The target is a DUF1842 domain-containing protein from Undibacterium, possibly a single domain of it: MGAAMTRQAPASFQASYLLESSSEFGSSLKLELCVDTMLKRIRGICHVQRGPVQFDLELDGGYSELARQCGRDGEGGEQALQVNLVGNPRTIPLRDSALLLKMRLTPDWKAGRADYHLFSRKIDDALVRQDDKWLGR

The starting design is a 67-residue helical minibinder: SREKFALIRAYFIYALKLAKKIEKARKNGKDSSKFEKKVKTLDSIWEEGVKTGEYKKAIEEMEELVN

Here is the predicted structure of the unmutated complex.
């Protein structure tokens, strides 16, 4: 009984995530995403906060389903999701994207890890955890 | 505004620079309090810049503080 038998395509759904890094930088990202499972496209908002500074970026990108490649026990039925997003202020044209975000999520969309560049600066590997808003869909 | 977003960008770049200096000092067993105070000053420069709207001035103050 695979996940494909229980999924309702072509559904779109909302997902929310909190990304936190343990580094001294102390930034947090809160993502509010709308996922299109037919096109594998994602749009949304990223709320960025550090100290007294908070601002929003509009997100655009997509995801792909990757076969599990780990050397742990070879190919299995479980896959990872590779999410790639860019973030920019919509009303202000920029030459370079303000945010480049790569997330690797468990196939159930609930948890994972992320790497990102904010203003072209690499931020340490961040823990991705699902926000409760996702349950309302 | 573009000028406010430039200030946001400057804040994050300089905050990261200070954070790396703090991390390096702690790793080497040295006092990091000088840089931690600069983070507080950086936050204050941000708050004043937003309050007054003098974004370019605030960016210059941040650069001088960190460099």
């Amino acid at each position: 009984m695979g996940a494909a038998m229980t999924r309702q395509a072509p559904a779109s759904f909302q997902a929310s995530y909190l990304l936190e890094s343990s580094s001294e930088f102390g930034s947090s990202l809160k993502l509010e995403l709308c996922v299109d499972t037919m096109l594998k496209r994602i749009r949304g908002i990223c709320h960025v906060q550090r100290g007294p500074v908070q601002f929003d970026l509009e997100l655009d990108g997509g995801y792909s389903e990757l076969a599990r490649q780990c050397g742990r026990d070879g190919e299995g039925g479980e896959q990872a999701l590779q999410v790639n997003l860019v973030g920019n202020p919509r009303t202000i044209p920029l030459r370079d994207s303000a945010l480049l975000l790569k997330m690797r999520l468990t196939p159930d969309w609930k948890a994972g890890r992320a790497d990102y560049h904010l203003f072209s600066r690499k931020i340490d590997d961040a823990l991705v955890r699902q926000d409760d808003k996702w349950l309302g869909r | 505004s573009r000028e406010k977003f430039a200030l946001i960008r400057a804040y994050f770049i300089y905050a990261l620079k200070l954070a790396k200096k703090i991390e390096k000092a702690r790793k080497n067993g040295k006092d990091s309090s000088k840089f931690e105070k600069k983070v507080k000053t950086l936050d204050s420069i941000w708050e004043e810049g937003v309050k007054t709207g003098e974004y370019k001035k605030a960016i210059e103050e941040m650069e001088e503080l960190v460099n």

The site is a largely hydrophobic patch of target strands and loops. From binder helix 1, F5 sits among target F55, L57, P89, I92, L94 and F119, while I8, Y11 and F12 gather around target V53. Farther along, binder A15, L16 and A19 meet target F25, and binder R26 pairs with target E24. Two target arginines, R50 and R121, also touch this helix. From helix 2, binder D43, W46 and E47 rest against target P52.

All structures and outcomes here are computed, from predicted complexes assessed at the interface, and none is measured. Each round makes one or two swaps in the current lead, which is initially the starting design.

## Round 1: Y11F+R26K

Y11F+R26K gives a large predicted loss. Binder F11 keeps the tyrosine's contacts with target R50 and V53 and adds P52, and K26 still forms a salt bridge to target E24. Elsewhere, binder L16 loses target F25. The missing hydroxyl or the shorter basic side chain may matter, but these modest contact changes do not explain so large a drop.

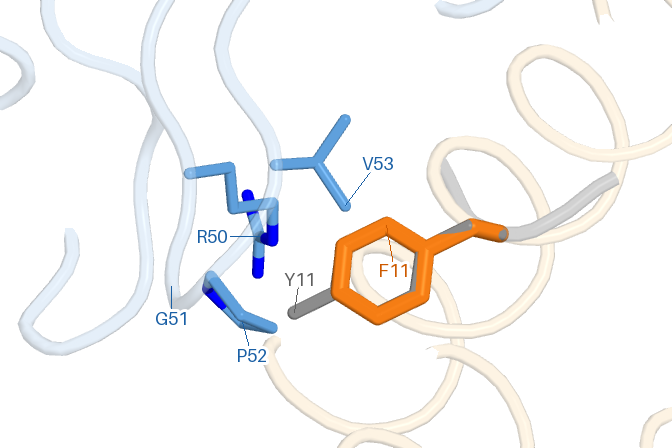
Y11F beside target R50, G51, P52 and V53, with the old side chain gray, the new one orange and target residues blue. Only one of the repeated predictions is pictured each time, with dashes for its possible hydrogen bonds; some don't hold up in repeat predictions, and the text doesn't count them.

## Round 2: F5Q+A19H

F5Q+A19H is expected to hurt badly. The binder adopts a different pose, in which Q5 touches only target T91 and leaves the hydrophobic pocket that F5 filled. Binder H19 meets target F25 and F119 and hydrogen-bonds to R121. A polar amide is probably a poor substitute for the buried ring, although either swap could drive the shift.

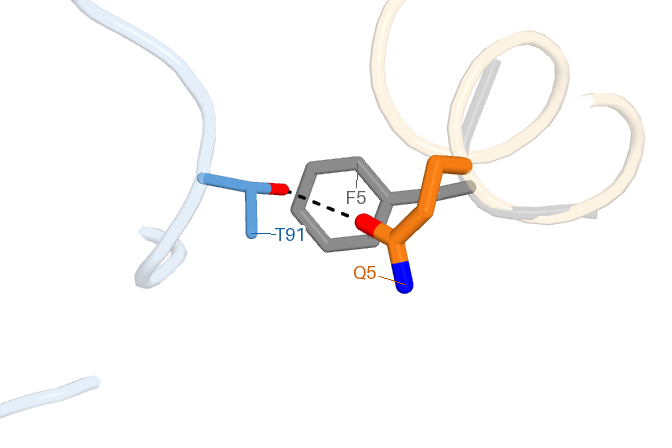
F5Q near target T91, with the old binder laid onto the new pose.

## Round 3: R9Y+V39A

A large predicted loss follows R9Y+V39A. Binder Y9 lies against target F119 as the arginine did, and shortening V39 in helix 2 removes only a glancing contact with target R50. Binder F12, however, loses target V48 and V53, so the cost may come indirectly through looser packing nearby.

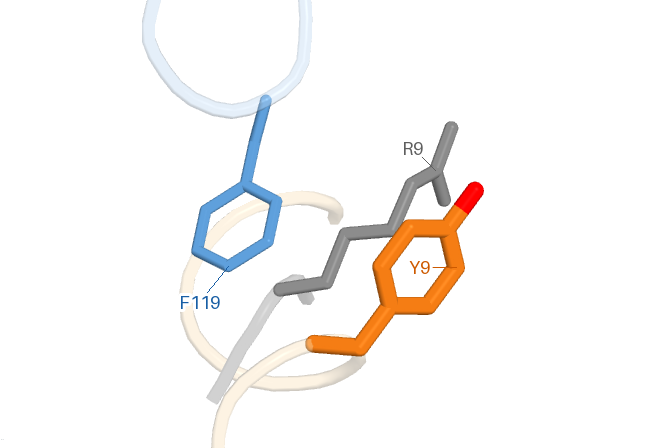
R9Y beside target F119.

## Round 4: L16K

L16K is expected to hurt a great deal. The leucine touched target F25 and R121, whereas the lysine keeps only R121, placing like charges together. Binder I22 picks up target F25, but F12 loses it, and binder F5 loses target F55 and L57. Charge repulsion plausibly nudges the helix out of its seat.

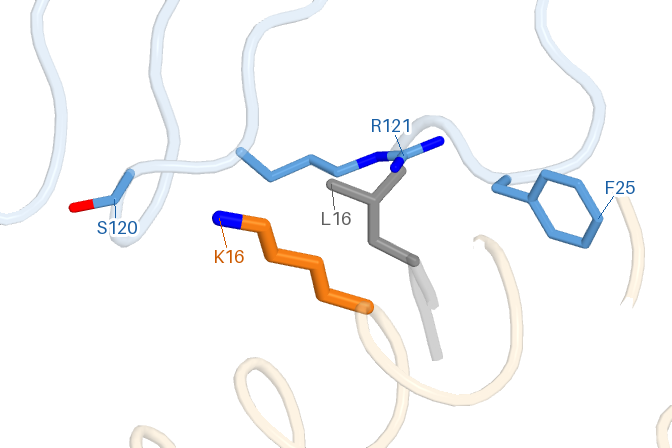
L16K with target F25, S120 and R121.

## Round 5: R9G+A15R

For R9G+A15R, the predicted loss is large. Binder R9 and A15 lay against target F119 and F25 respectively, but the variant cannot be placed reliably, so its contacts are unknown. Glycine may weaken helix 1, and a long cation at position 15 may crowd the site or repel target R50.

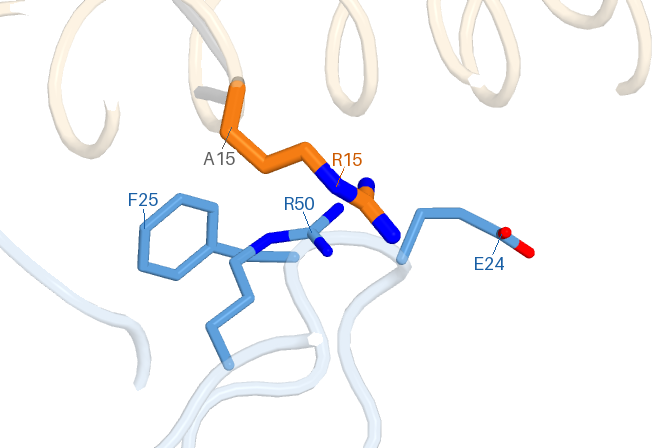
A15R near target E24, F25 and R50, with the variant laid onto the earlier design's pose.

## Round 6: Y11M+W46Y

Y11M+W46Y brings a steep predicted loss. Binder M11 holds target V53 but lets go of R50, while Y46 keeps the tryptophan's partners, target P52 and V53. Binder F12 also loses target F25 and V48. The contacts point toward position 11, though this pair cannot separate the two swaps.

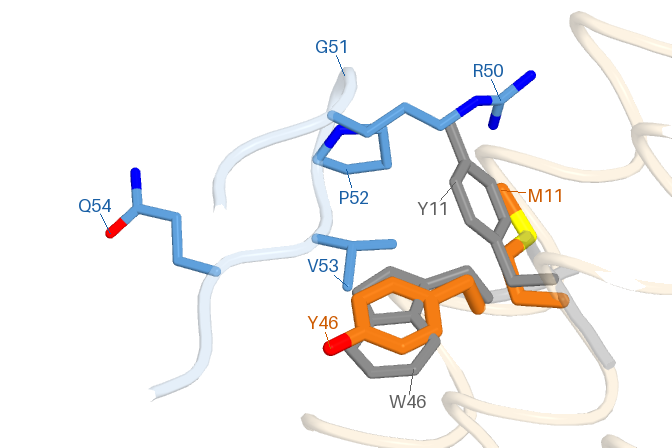
Y11M+W46Y along the target stretch from R50 to Q54.

## Round 7: E23M+E47D

E23M+E47D is expected to hurt substantially. Binder E23 only grazed target E24, and M23 now lies against target S23 and F25. Meanwhile the shorter D47 almost loses target P52, and binder F5 slips off target L57. New packing at the edge apparently fails to repay what is given up elsewhere.

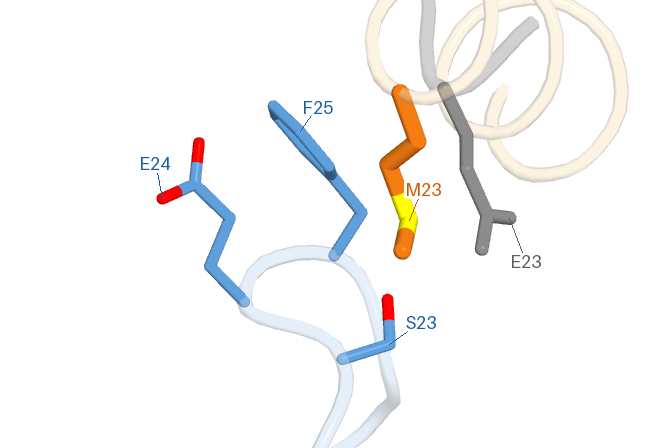
E23M beside target S23, E24 and F25.

## Round 8: Y11M

On its own, Y11M produces a large predicted loss. The methionine again keeps target V53 without R50, while binder F12 loses target F25 and binder E47 loses target P52. This swap is therefore damaging even without W46Y. The flat, hydroxyl-bearing ring of tyrosine probably suits the neighboring arginine better than a flexible thioether does.

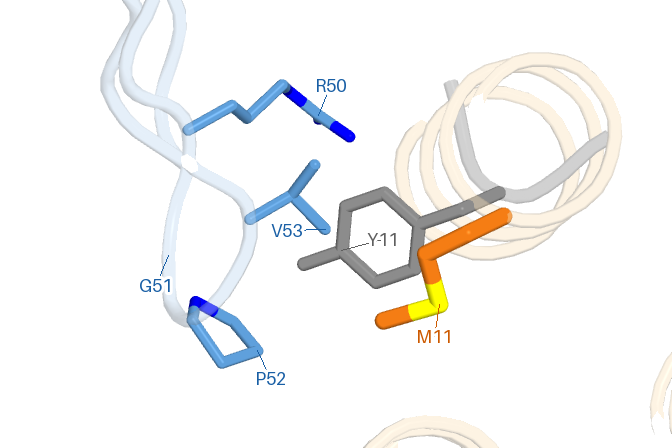
Y11M with target R50, G51, P52 and V53.

## Round 9: R9F+Y11V

R9F+Y11V is expected to hurt severely. No dependable pose emerges, so the old contacts of binder R9 with target F119, and of Y11 with target R50 and V53, cannot be followed. Valine is short and disfavors helices, which fits the earlier trouble at position 11, but R9F may contribute too.

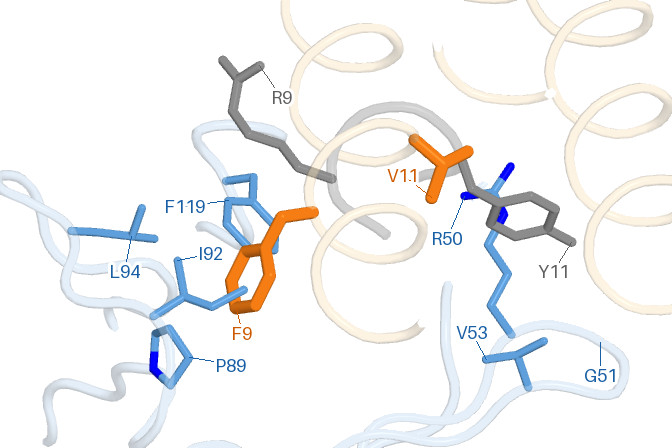
R9F+Y11V with target residues including R50, V53 and F119.

## Round 10: L16D

L16D yields a predicted gain and becomes the current lead. Where leucine touched target F25 and R121, aspartate forms salt bridges to both R50 and R121. Binder I22 gains target F25 and F12 loses it, but that exchange also occurred with L16K. The contrast suggests that charge is what counts, with the two target arginines welcoming an acid and resisting a base.

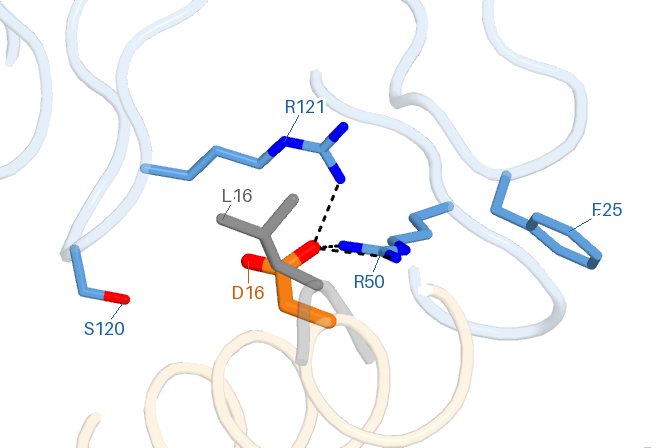
L16D among target F25, R50, S120 and R121.

## Round 11: R9Q+A19M

Adding R9Q+A19M is expected to hurt. Both binder positions keep their partners, target F119 for Q9 and target F25 for M19, yet binder D16 loses its salt bridge to target R50. The bulkier methionine, one turn from D16, may disturb that pairing, although R9Q cannot be ruled out.

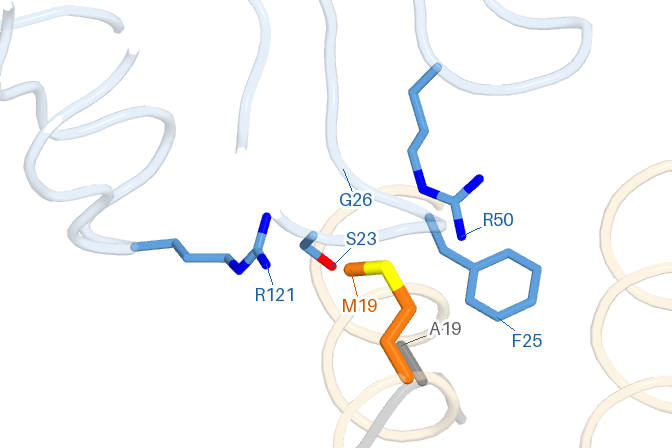
A19M with target S23, F25, G26, R50 and R121.

## Round 12: D43T

D43T comes out as a predicted loss. Threonine touches target P52 as aspartate did, and binder F12 even gains a backbone hydrogen bond to target R50, so the contacts do not explain the result. One possibility is that a beta-branched side chain sits poorly in helix 2.

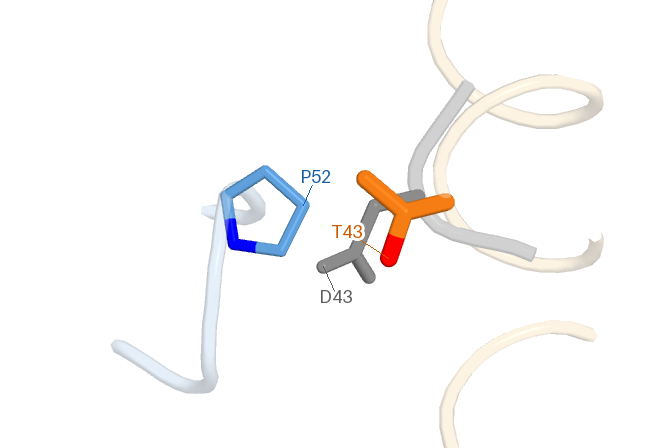
D43T next to target P52.

## Round 13: A15H+K56L

A15H+K56L is expected to help, and both swaps join L16D in the current lead. In the L16D design, binder A15 touched target R50. Histidine reaches both F25 and R50 and hydrogen-bonds to the latter, a natural role for a polar ring between an aromatic and a charged neighbor. Binder position 56, in helix 3, has no lasting target contact before or after. H15 is thus the likelier contributor, but neither swap is tested alone.

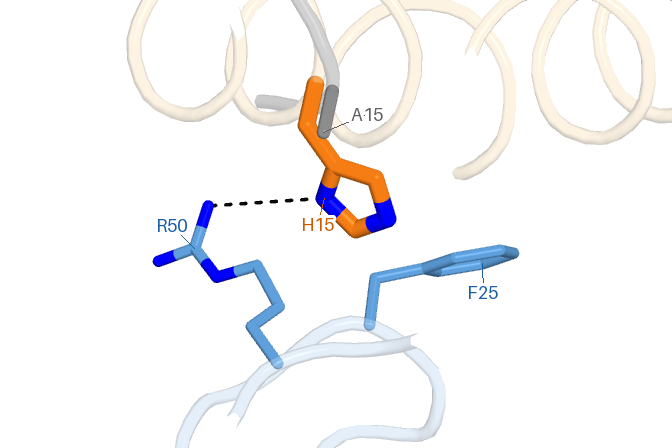
A15H with target F25 and R50.

## Round 14: D16G

D16G leads to a predicted loss. The salt bridges to target R50 and R121 vanish, and glycine merely brushes R121. Binder E23 pairs with R121 instead, but F5 loses target F55 and L57, and F12 loses target V48. The aspartate seems to help seat the whole helix, though glycine's flexibility could add to the cost.

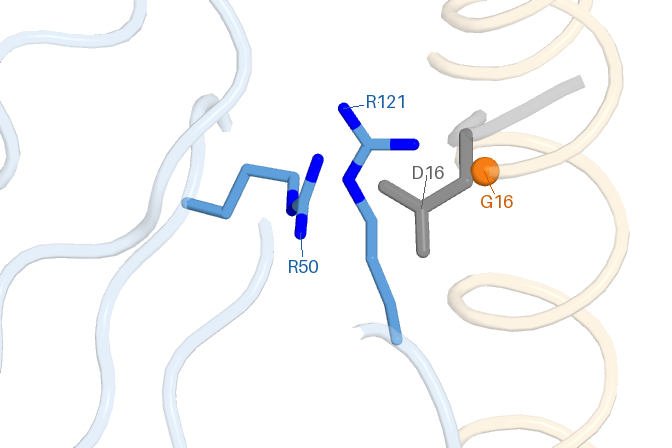
D16G near target R50 and R121.

## Round 15: F5L

F5L is expected to hurt. Leucine retains target P89, I92 and F119 but no longer reaches F55, L57, L94 or A98. Hydrophobic character alone appears insufficient here, since the pocket seems to need the length and breadth of the ring.

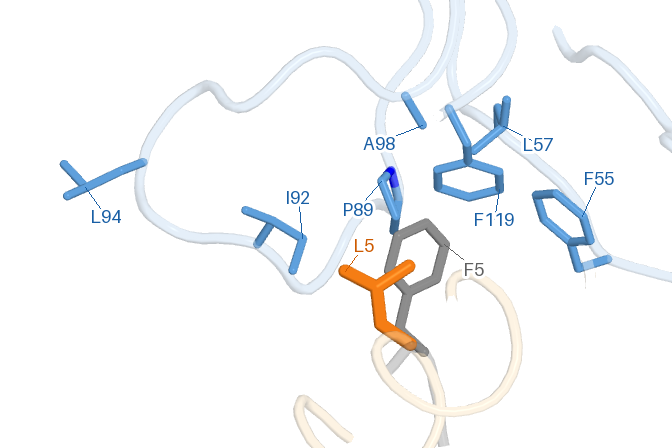
F5L among target F55, L57, P89, I92, L94, A98 and F119.

## Round 16: D43N

D43N is predicted to be about neutral, so the current lead stays. Asparagine preserves the contact with target P52 and has nearly the shape of aspartate. Taken with D43T, this suggests that shape or helix compatibility matters more than charge at binder position 43.

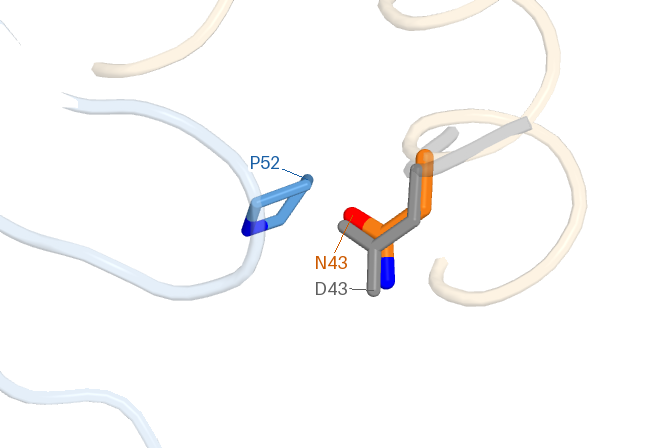
D43N beside target P52.

## Round 17: R2N

R2N is expected to make little difference and is not carried forward. Binder R2 only skimmed target I92 and P93, and N2 skims I92 alone. Binder F5 loses target L94 without an evident penalty. Position 2 appears peripheral to the interface.

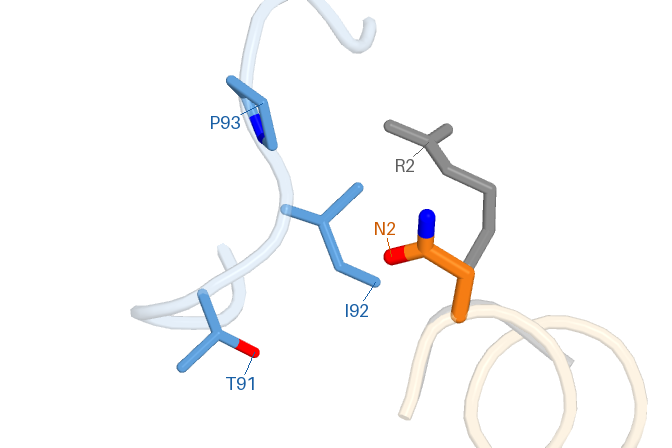
R2N near target T91, I92 and P93.

## What the predictions favor

The best design overall carries A15H+L16D+K56L, a large predicted gain over the start, with a confidently modelled interface: SREKFALIRAYFIYHDKLAKKIEKARKNGKDSSKFEKKVKTLDSIWEEGVKTGEYLKAIEEMEELVN

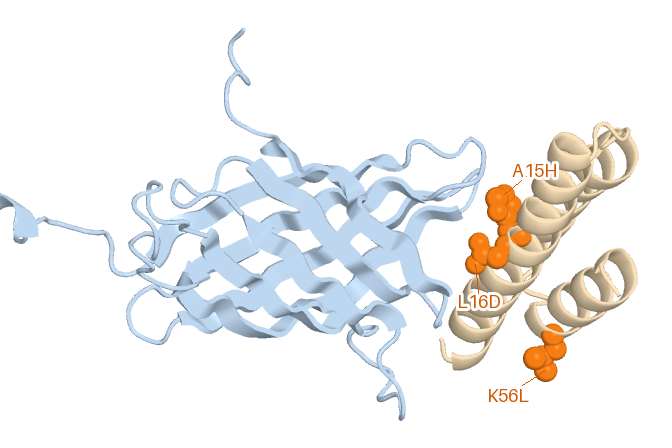
The final complex, with the target pale blue, the binder pale orange and the side chains changed by A15H+L16D+K56L as orange spheres.

The predictions favor an aromatic core on binder helix 1: phenylalanine at 5 to fill the pocket around target F55 and L57, tyrosine at 11 against target R50 and V53, and F12 across target V48, F55 and L118. Binder I8 supports this core, and W46 covers target P52 and hydrogen-bonds to its backbone. The case for I8, F12 and W46 rests on contacts, since none is swapped alone.

Beside that core, the models prefer polar partners for the target's arginines. The clearest is aspartate at binder position 16, bridging target R50 and R121, probably aided by histidine at 15. Binder position 43 accepts aspartate or asparagine. Binder R9, A19, R26 and E47 are reasonable to keep, although their replacements lose only in paired swaps.

The predictions disfavor a positive charge or glycine at binder position 16, a smaller side chain at 5, replacing the tyrosine at 11, and threonine at 43. They also caution against new edge contacts that come with looser packing of F5 or F12.